Engineer: The target is an LXG domain-containing protein from Loigolactobacillus rennini.

Target sequence: MTQIDLQRRYLQCVTFMITKLKMYVQGFRDYYQHYQALPTGKAADAERQALAVNFQRSLMNFKKLIHRFQALEVPVQYQQQHKLLVSLYQTYVTSLTTLAAALTDQKETASVEALQQRCQQSLVQIRTGLTTAYQLKQAF

Starting binder: MKFPKDLSEEDKKFAEEAYEEFKKKFPKIPLLRLEVLEKFSDEVEDEIGEKNLLAVTLIIEEAIKLRR

Structure prediction before any mutation:
């Protein structure tokens, strides 16, 4: 594969990954918002559990997506930016994992809200990294 | 959708043509929850494949926007 072909393929993969990230970010926010909007008490326990299960399933798929991105052949000029971006995605996954566990365990609203804020902080770092390393501004 | 600057106009045109062909098969992309959107995304990627990943990206981007 020529250096130009490798660069073209890599940049297409980065673009794809950004769109998939938007998809997942929106979806995780939707799960969280639906979960938090449910009435307190046992009447909504089944729906809370179903949302937590769906959150966990989507998180598993998102982890597989990040593994695909991490395994890419990376042009030499992007190797450092790629490593940084992967580490930022992994930090976001860690935050999501903690949140997902809290939803499954039906933790207190304040604790769940704090974990969601940590997820948001991780996304700010990803957005900054995309802007700095790839000159791509994102609205997610 | 914003593409990285280094993508050629030919690559963008190739992706847009495949996207327009896809729209003929799926003229209306419905409002999709994440679990359905995940399956849709996988099906699009399987159908179009790595040879036109930008077209896959455009289709998924459209589906995300239409959820609103």
């Amino acid at each position: 594969m020529t250096q130009i072909d490798l660069q073209r393929r890599y940049l297409q993969c980065v673009t794809f990954m950004i769109t998939k990230l938007k998809m997942y970010v929106q979806g995780f926010r939707d799960y969280y918002q639906h979960y938090q909007a449910l009435p307190t008490g046992k009447a909504a326990d089944a729906e809370r559990q179903a949302l937590a299960v769906n959150f966990q399933r989507s998180l598993m798929n998102f982890k597989k997506l990040i593994h695909r991105f991490q395994a890419l052949e990376v042009p030499v000029q992007y190797q450092q930016q790629h490593k940084l971006l992967v580490s930022l995605y992994q930090t976001y996954v860690t935050s999501l994992t903690t949140l997902a566990a809290a939803l499954t365990d039906q933790k207190e609203t304040a604790s769940v809200e704090a974990l969601q804020q940590r997820c948001q902080q991780s996304l700010v770092q990803i957005r900054t990294g995309l802007t700095t390393a790839y000159q791509l501004k994102q609205a997610f | 959708m914003k593409f990285p600057k280094d993508l050629s106009e030919e690559d963008k045109k190739f992706a847009e043509e495949a996207y327009e062909e896809f729209k003929k098969k799926f003229p209306k992309i419905p409002l999709l929850r994440l679990e359905v959107l995940e399956k849709f995304s996988d099906e699009v990627e399987d159908e179009i494949g790595e040879k036109n990943l930008l077209a896959v990206t455009l289709i998924i981007e459209e589906a995300i926007k239409l959820r609103r």

Analyst: Every structure and outcome here is computed, and none has experimental confirmation.

Engineer: The first trial makes M1→G, E45→S and I64→V in the binder. M1 rests on target T15, E45 lies against target F16 and pairs with target R68, and I64 covers target K22 and M23. How does the variant bind compared with the starting design, our running best?

Analyst: It is predicted to bind far more weakly, with no reliable placement on the target. Each mutation shortens a contacting side chain, so lost packing is plausible, but the blame can't be divided.

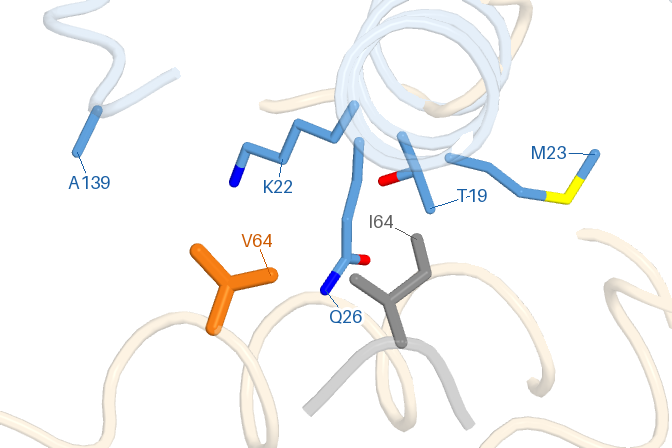
Binder I64→V near target K22 and M23, with the old side chain gray, the new one orange and target residues blue. In every panel, a dashed line is a polar contact in that particular model; the text follows the consensus of the predictions, so the two can differ.

Engineer: Next come D42→L, L53→R and E61→Y. Binder D42 grazes target K20, L53 sits on target C13 and F16, and E61 hydrogen-bonds to target T19 and forms a salt bridge with K22. Keep, cut or indifferent?

Analyst: Cut; predicted binding worsens sharply and the pose becomes uncertain. Putting a charge on a hydrophobic patch could be responsible, as could giving up the salt bridge.

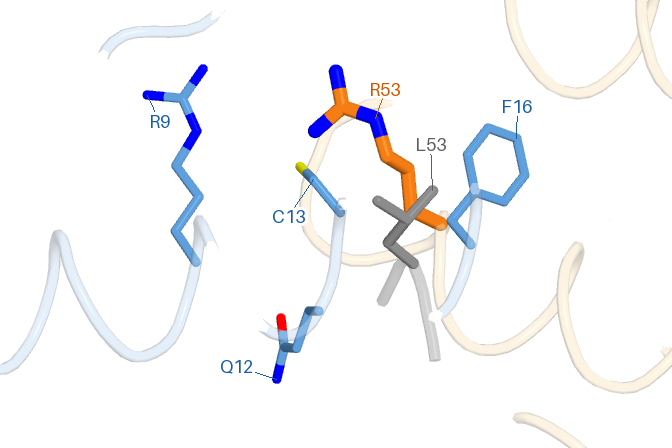
Binder L53→R with target R9, Q12, C13 and F16.

Engineer: Take L7→I, L34→F and L53→V. Binder L7 touches target Q12, L53 meets target C13 and F16, and L34 nestles among target M23, Y24, G27, Y31 and S58. What does this do to binding?

Analyst: It leaves predicted binding about as is, so the running best stays. Binder F34 keeps the leucine's partners except S58, V53 lies on target Q12 and F16, and I7 makes no lasting contact. Positions 34 and 53 seem to tolerate these hydrophobic substitutes.

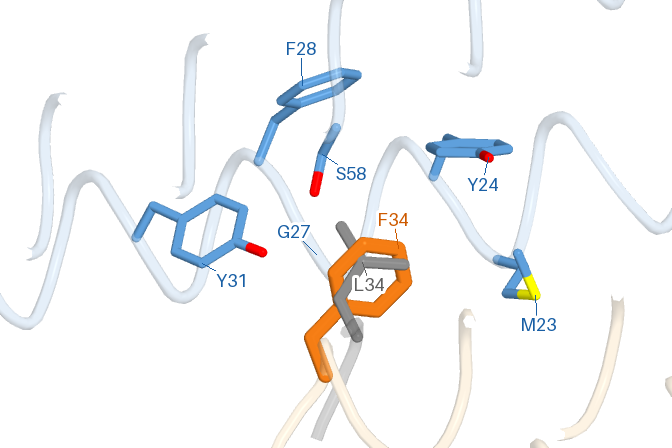
Binder L34→F among target M23, Y24, G27, Y31 and S58.

Engineer: What is the impact of F3→V, L34→E and E50→Q? Binder F3 only brushes target T15, L34 fills the pocket by target Y24 and Y31, and E50 pairs with target R9.

Analyst: Computed binding strength decreases greatly, and no dependable pose emerges. Burying a carboxylate in that largely nonpolar pocket is my main suspect, though the other mutations may contribute.

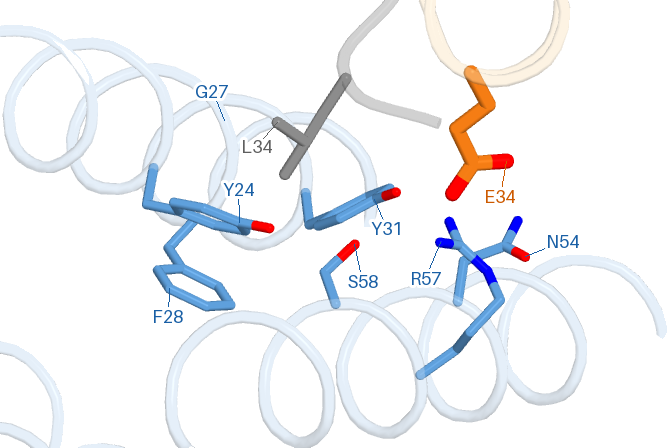
Binder L34→E near target Y24, G27, Y31 and S58.

Engineer: Before I put L34→Q alone on the order sheet, does it hurt binding? It replaces the same binder leucine, between target M23, Y24 and Y31.

Analyst: Yes, predicted binding suffers badly, and the binder has no convincing placement. This mutation is isolated, and glutamine is uncharged and near leucine in size, so polarity itself is probably the problem.

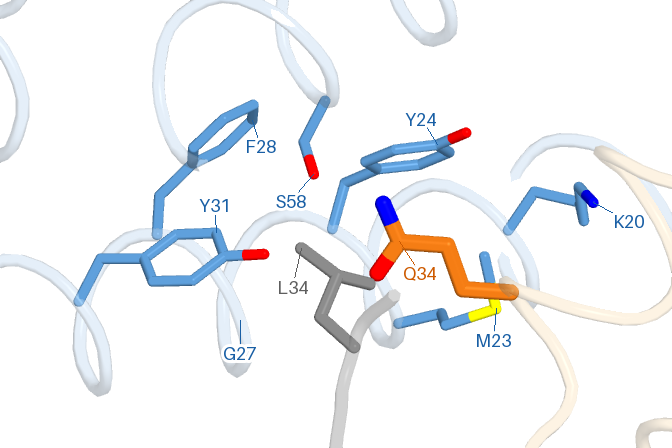
Binder L34→Q near target M23, Y24, G27 and Y31.

Engineer: Now E35→L, E45→K and V56→L. Binder E35 skims target Y31, N54 and R57, while E45 and V56 flank target F16, with E45 also paired to target R68. How does this compare with the running best?

Analyst: It is expected to bind much more weakly, without a settled pose. Lysine could repel the target's arginine, and a larger residue at 56 could crowd F16, but neither is tested alone.

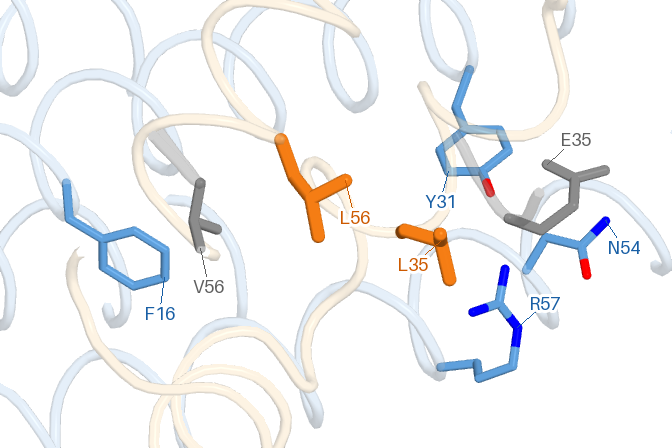
Binder E35→L and V56→L with target F16, Y31, N54 and R57.

Engineer: Give me a call on E45→Q, I60→K and E61→R. Binder E45 meets target F16 and R68, I60 and E61 both lie on target T19, and E61 pairs with target K22.

Analyst: Cut; modelled binding falls steeply and the placement is unreliable. The set removes acidic partners of target K22 and R68 and adds positive charge, which probably suits this basic surface poorly.

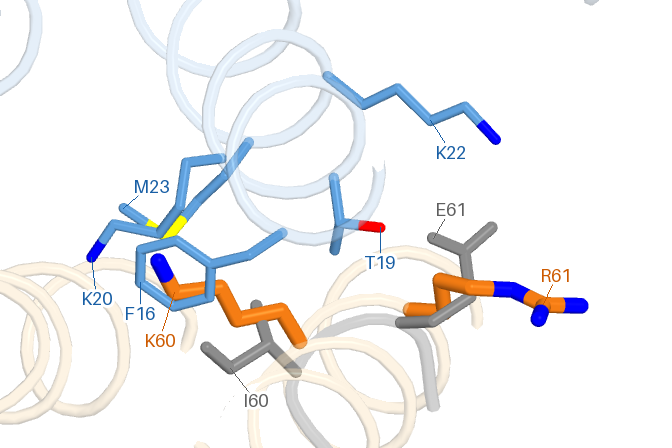
Binder I60→K and E61→R near target T19, K20 and K22.

Engineer: Explain briefly how E45→G, L53→H and I64→F change binding. Binder E45 and L53 both touch target F16, along with target R68 and C13 respectively, and I64 lies over target K22 and M23.

Analyst: They erode predicted binding severely, leaving no trustworthy pose. Glycine can loosen a helix, histidine brings polarity to a greasy patch, and phenylalanine may be too bulky. Any of these could matter.

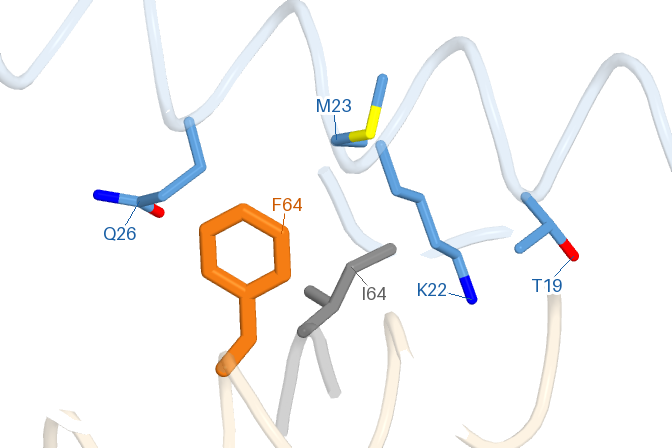
Binder I64→F with target T19, K22, M23 and Q26.

Engineer: Consider E38→Q by itself. Binder E38 hydrogen-bonds to target Y24, S58 and N61 and forms a salt bridge with target R57. What happens to binding strength?

Analyst: It decreases drastically in the prediction, and the pose is no longer well defined. Glutamine keeps the shape but drops the charge and turns an acceptor into a donor. The carboxylate appears to hold that polar network together.

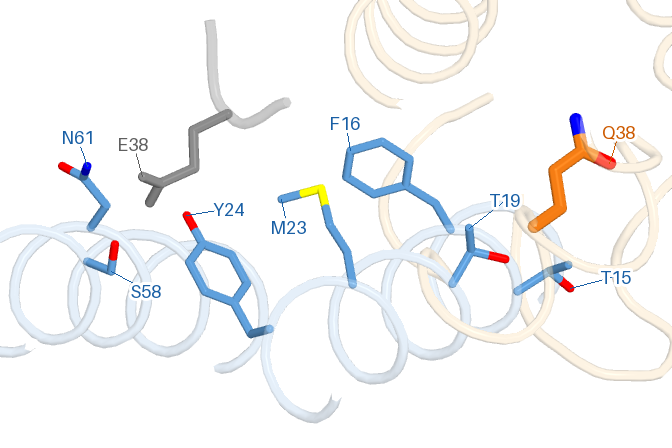
Binder E38→Q near target Y24, S58 and N61.

Engineer: Would E35→V, E45→T and R68→V hurt binding? Binder E35 lightly touches target Y31, N54 and R57, E45 meets target F16 and R68, and the binder's own R68 leans on target Q26.

Analyst: Yes, expected binding suffers heavily, with no credible pose. Threonine may be too short to cover F16 or reach the target's arginine, though the valines can't be cleared.

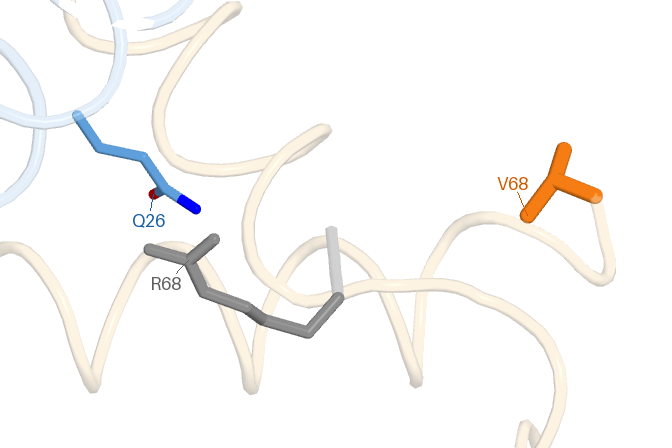
Binder R68→V near target Q26.

Engineer: Next is D11→Y, in the binder's first helix, where the aspartate forms a salt bridge with target R8. How does it bind relative to the running best?

Analyst: It is predicted to bind more tightly and becomes the running best. Binder Y11 has no persistent contact with the target, so the contacts don't explain the gain. The salt bridge appears dispensable.

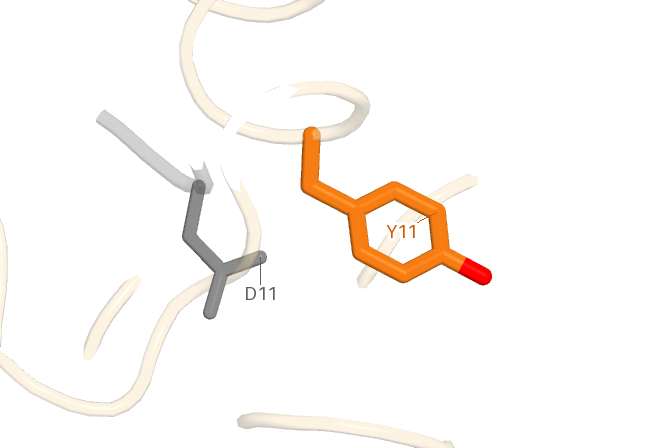
Binder D11→Y, with no target residue close enough to be drawn.

Engineer: On that design, keep or cut S41→K, I60→L and R67→K? Binder S41 hydrogen-bonds to target K20, I60 rests on target T19, and R67 has no stable partner at this stage.

Analyst: Cut; computed binding is far worse and the placement doubtful. A lysine facing target K20 would replace a hydrogen bond with likely repulsion, although the subtler mutations could also count.

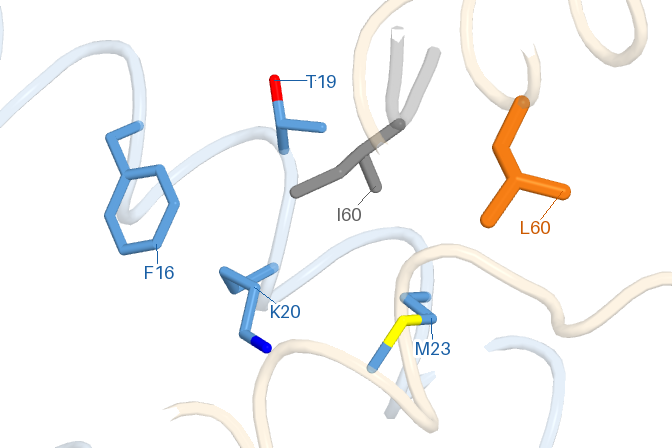
Binder I60→L near target F16, T19, K20 and M23.

Engineer: How do V36→R, E45→Y and R67→M change binding? Binder V36 and R67 make no regular target contact, while E45 still lies on target F16 and pairs with target R68.

Analyst: They boost predicted binding, and all are carried forward. Binder Y45 packs against F16 and hydrogen-bonds to R68, M67 settles on target Q26, and R36 finds no partner. Elsewhere, binder P30 meets target H34, and binder L31 touches target A50 and hydrogen-bonds through its backbone to N54.

Tyrosine may serve both of the glutamate's partners, with a ring for F16 and a hydroxyl for R68, unlike the earlier substitutes. Still, the credit belongs to the set.

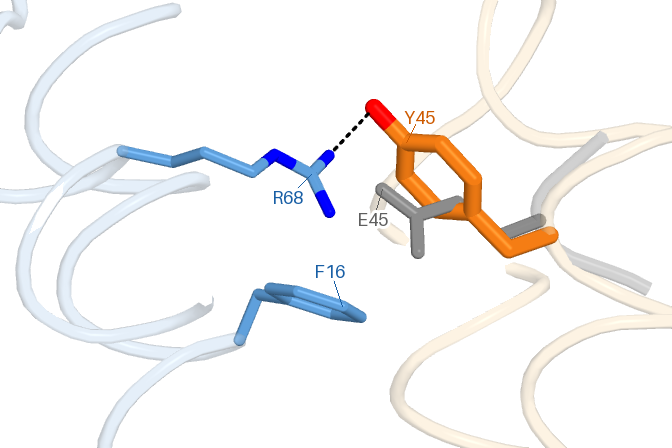
Binder E45→Y with target F16 and R68.

Engineer: Identify the impact of M67→P, replacing the binder methionine that lies on target Q26.

Analyst: Predicted binding strength decreases. Proline loses the hold on Q26, and the distant contacts of binder P30 and L31 disappear too. It may distort the end of the helix and shift how the binder sits.

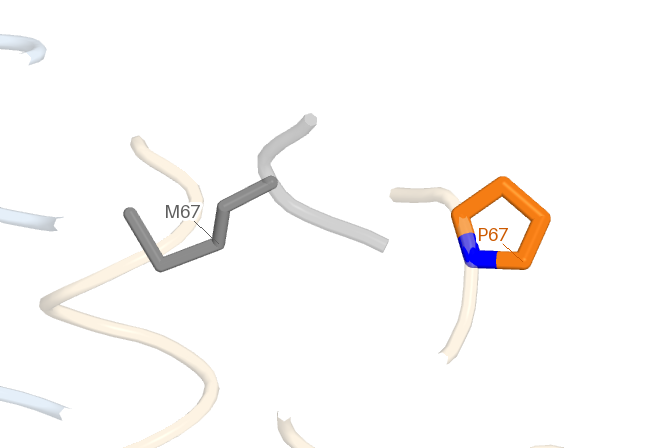
Binder M67→P, with no target residue near enough to be shown.

Engineer: Before I order Y45→E, L54→D and I60→M, do they hurt? Binder Y45 engages target F16 and R68, L54 now has no consistent target contact, and I60 sits on target T19.

Analyst: Yes, modelled binding suffers greatly, and the pose is unresolved. Glutamate at 45 is compatible with the pose in earlier designs, so I suspect the helix-weakening aspartate or the altered shape at 60 more.

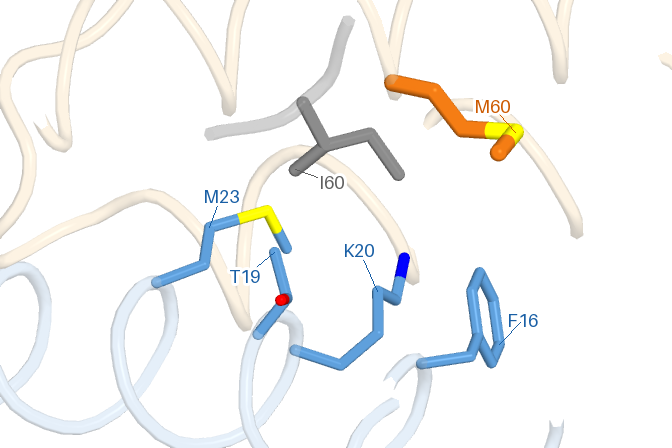
Binder I60→M near target F16, T19, K20 and M23.

Engineer: Now E35→V, E43→K and E47→R, all in the binder's second helix. E35 just grazes target Y31, and the others have no fixed target partner. How does the variant compare with the running best?

Analyst: It is predicted to bind more tightly and takes over as the running best. Binder V35 only skims target Y31, N54 and R57, and K43 and R47 stay unengaged. Binder R33 gains a salt bridge with target D30, which binder M67 now also touches.

The effect looks indirect, perhaps through the shift in charge. E35→V also belongs to an earlier losing set, which shows how little a group's result says about one member.

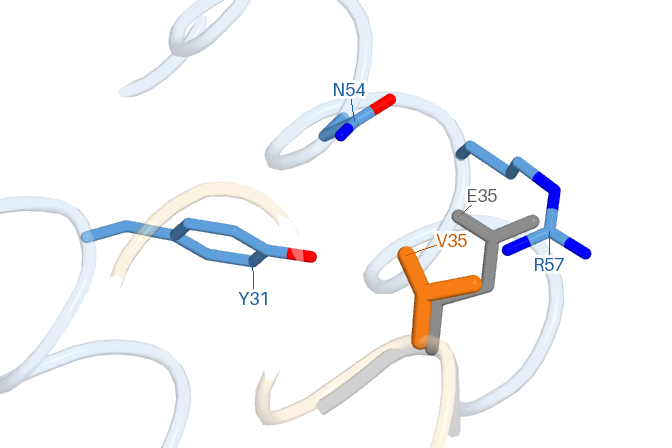
Binder E35→V with target Y31, N54 and R57.

Engineer: What's your call on L34→S, L37→W and E61→N? Binder L34 occupies the pocket by target Y24 and Y31, L37 lies on target M23, and E61 bonds to target T19 and K22.

Analyst: Cut; predicted binding worsens a great deal. Binder S34 retains only target Y31, and N61 touches target T19 but loses the hydrogen bond and salt bridge. Binder W37 spreads over target K20 and M23, and binder D42 pairs with K20, while binder L31 loses target A50 and N54. The new contacts probably can't offset an emptied pocket and broken polar links.

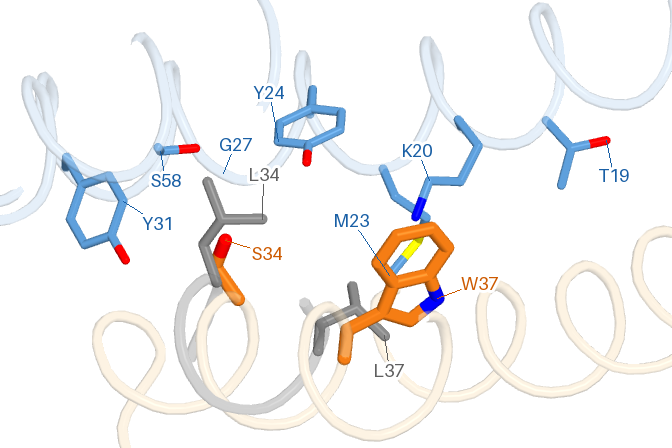
Binder L34→S and L37→W with target K20, M23, Y24 and Y31.

Engineer: How does E38→W change binding? This is the binder glutamate linked to target Y24, R57, S58 and N61.

Analyst: It erodes expected binding. Tryptophan lies against target M23, Y24 and N61, and binder D42 pairs with target K20, but the glutamate's hydrogen bonds and salt bridge are gone. The ring's packing may explain why a pose survives here and not with glutamine, yet it doesn't replace the carboxylate.

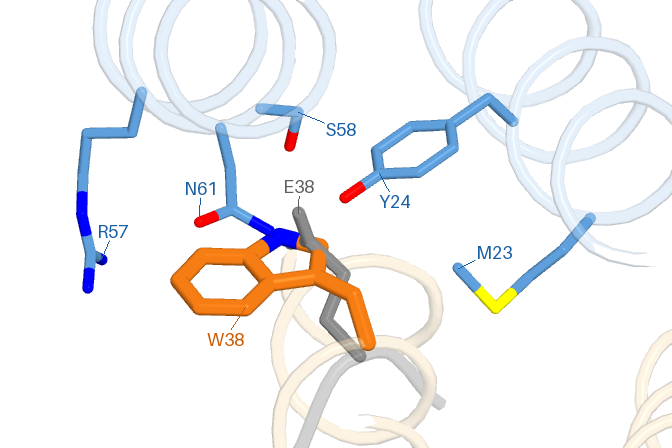
Binder E38→W with target M23, Y24, R57, S58 and N61.

Engineer: What is the impact of P30→R, R33→S and E38→P? Binder P30 touches target H34, R33 pairs with target D30, and E38 holds the network around target Y24 and R57.

Analyst: Computed binding strength decreases sharply, with no clear pose, so the running best stands. Both salt bridges lose their binder side, and a mid-helix proline probably adds a kink. Their separate costs are unknown.

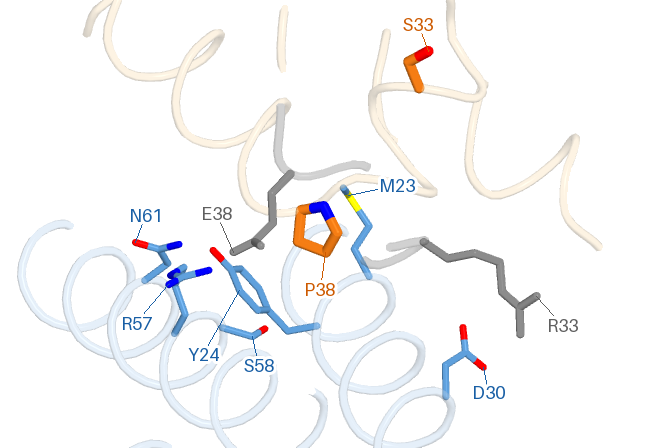
Binder E38→P and R33→S with target Y24, D30, R57, S58 and N61.

Engineer: Which design is best overall?

Analyst: The one carrying D11→Y, E35→V, V36→R, E43→K, E45→Y, E47→R and R67→M. It is predicted to bind far better than the start, with a confidently modelled interface.

Final binder: MKFPKDLSEEYKKFAEEAYEEFKKKFPKIPLLRLVRLEKFSDKVYDRIGEKNLLAVTLIIEEAIKLMR

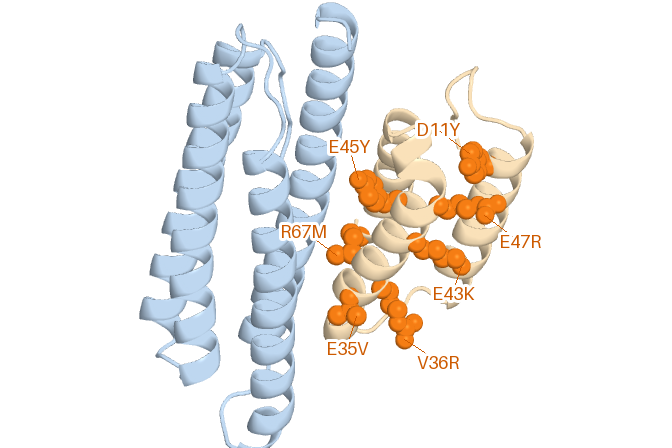
The final complex, with the target pale blue, the binder pale orange and side chains that differ from the start as orange spheres.

Engineer: What does this target want from a binder?

Analyst: The predictions favor two helices anchored by a hydrophobic residue at binder 34, in the pocket of target M23, Y24, G27 and Y31, and a glutamate at binder 38, facing target Y24, R57, S58 and N61. Single mutations support both.

The rest is inferred largely from contacts and grouped mutations. Binder Y45, L53 and V56 surround target F16, while L37, T57, I60 and I64 cover the stretch from target T15 to M23 with mostly nonpolar side chains. Binder S41 hydrogen-bonds to target K20, and binder E61 and R33 complement target K22 and D30. At the edges, binder P30 meets target H34, L31 meets target A50 and N54, and M67 meets target Q26.

The predictions argue against polar residues at binder 34, losing the carboxylate at 38 and proline at 67, and, less directly, against positive charges facing target K20, K22 or R68.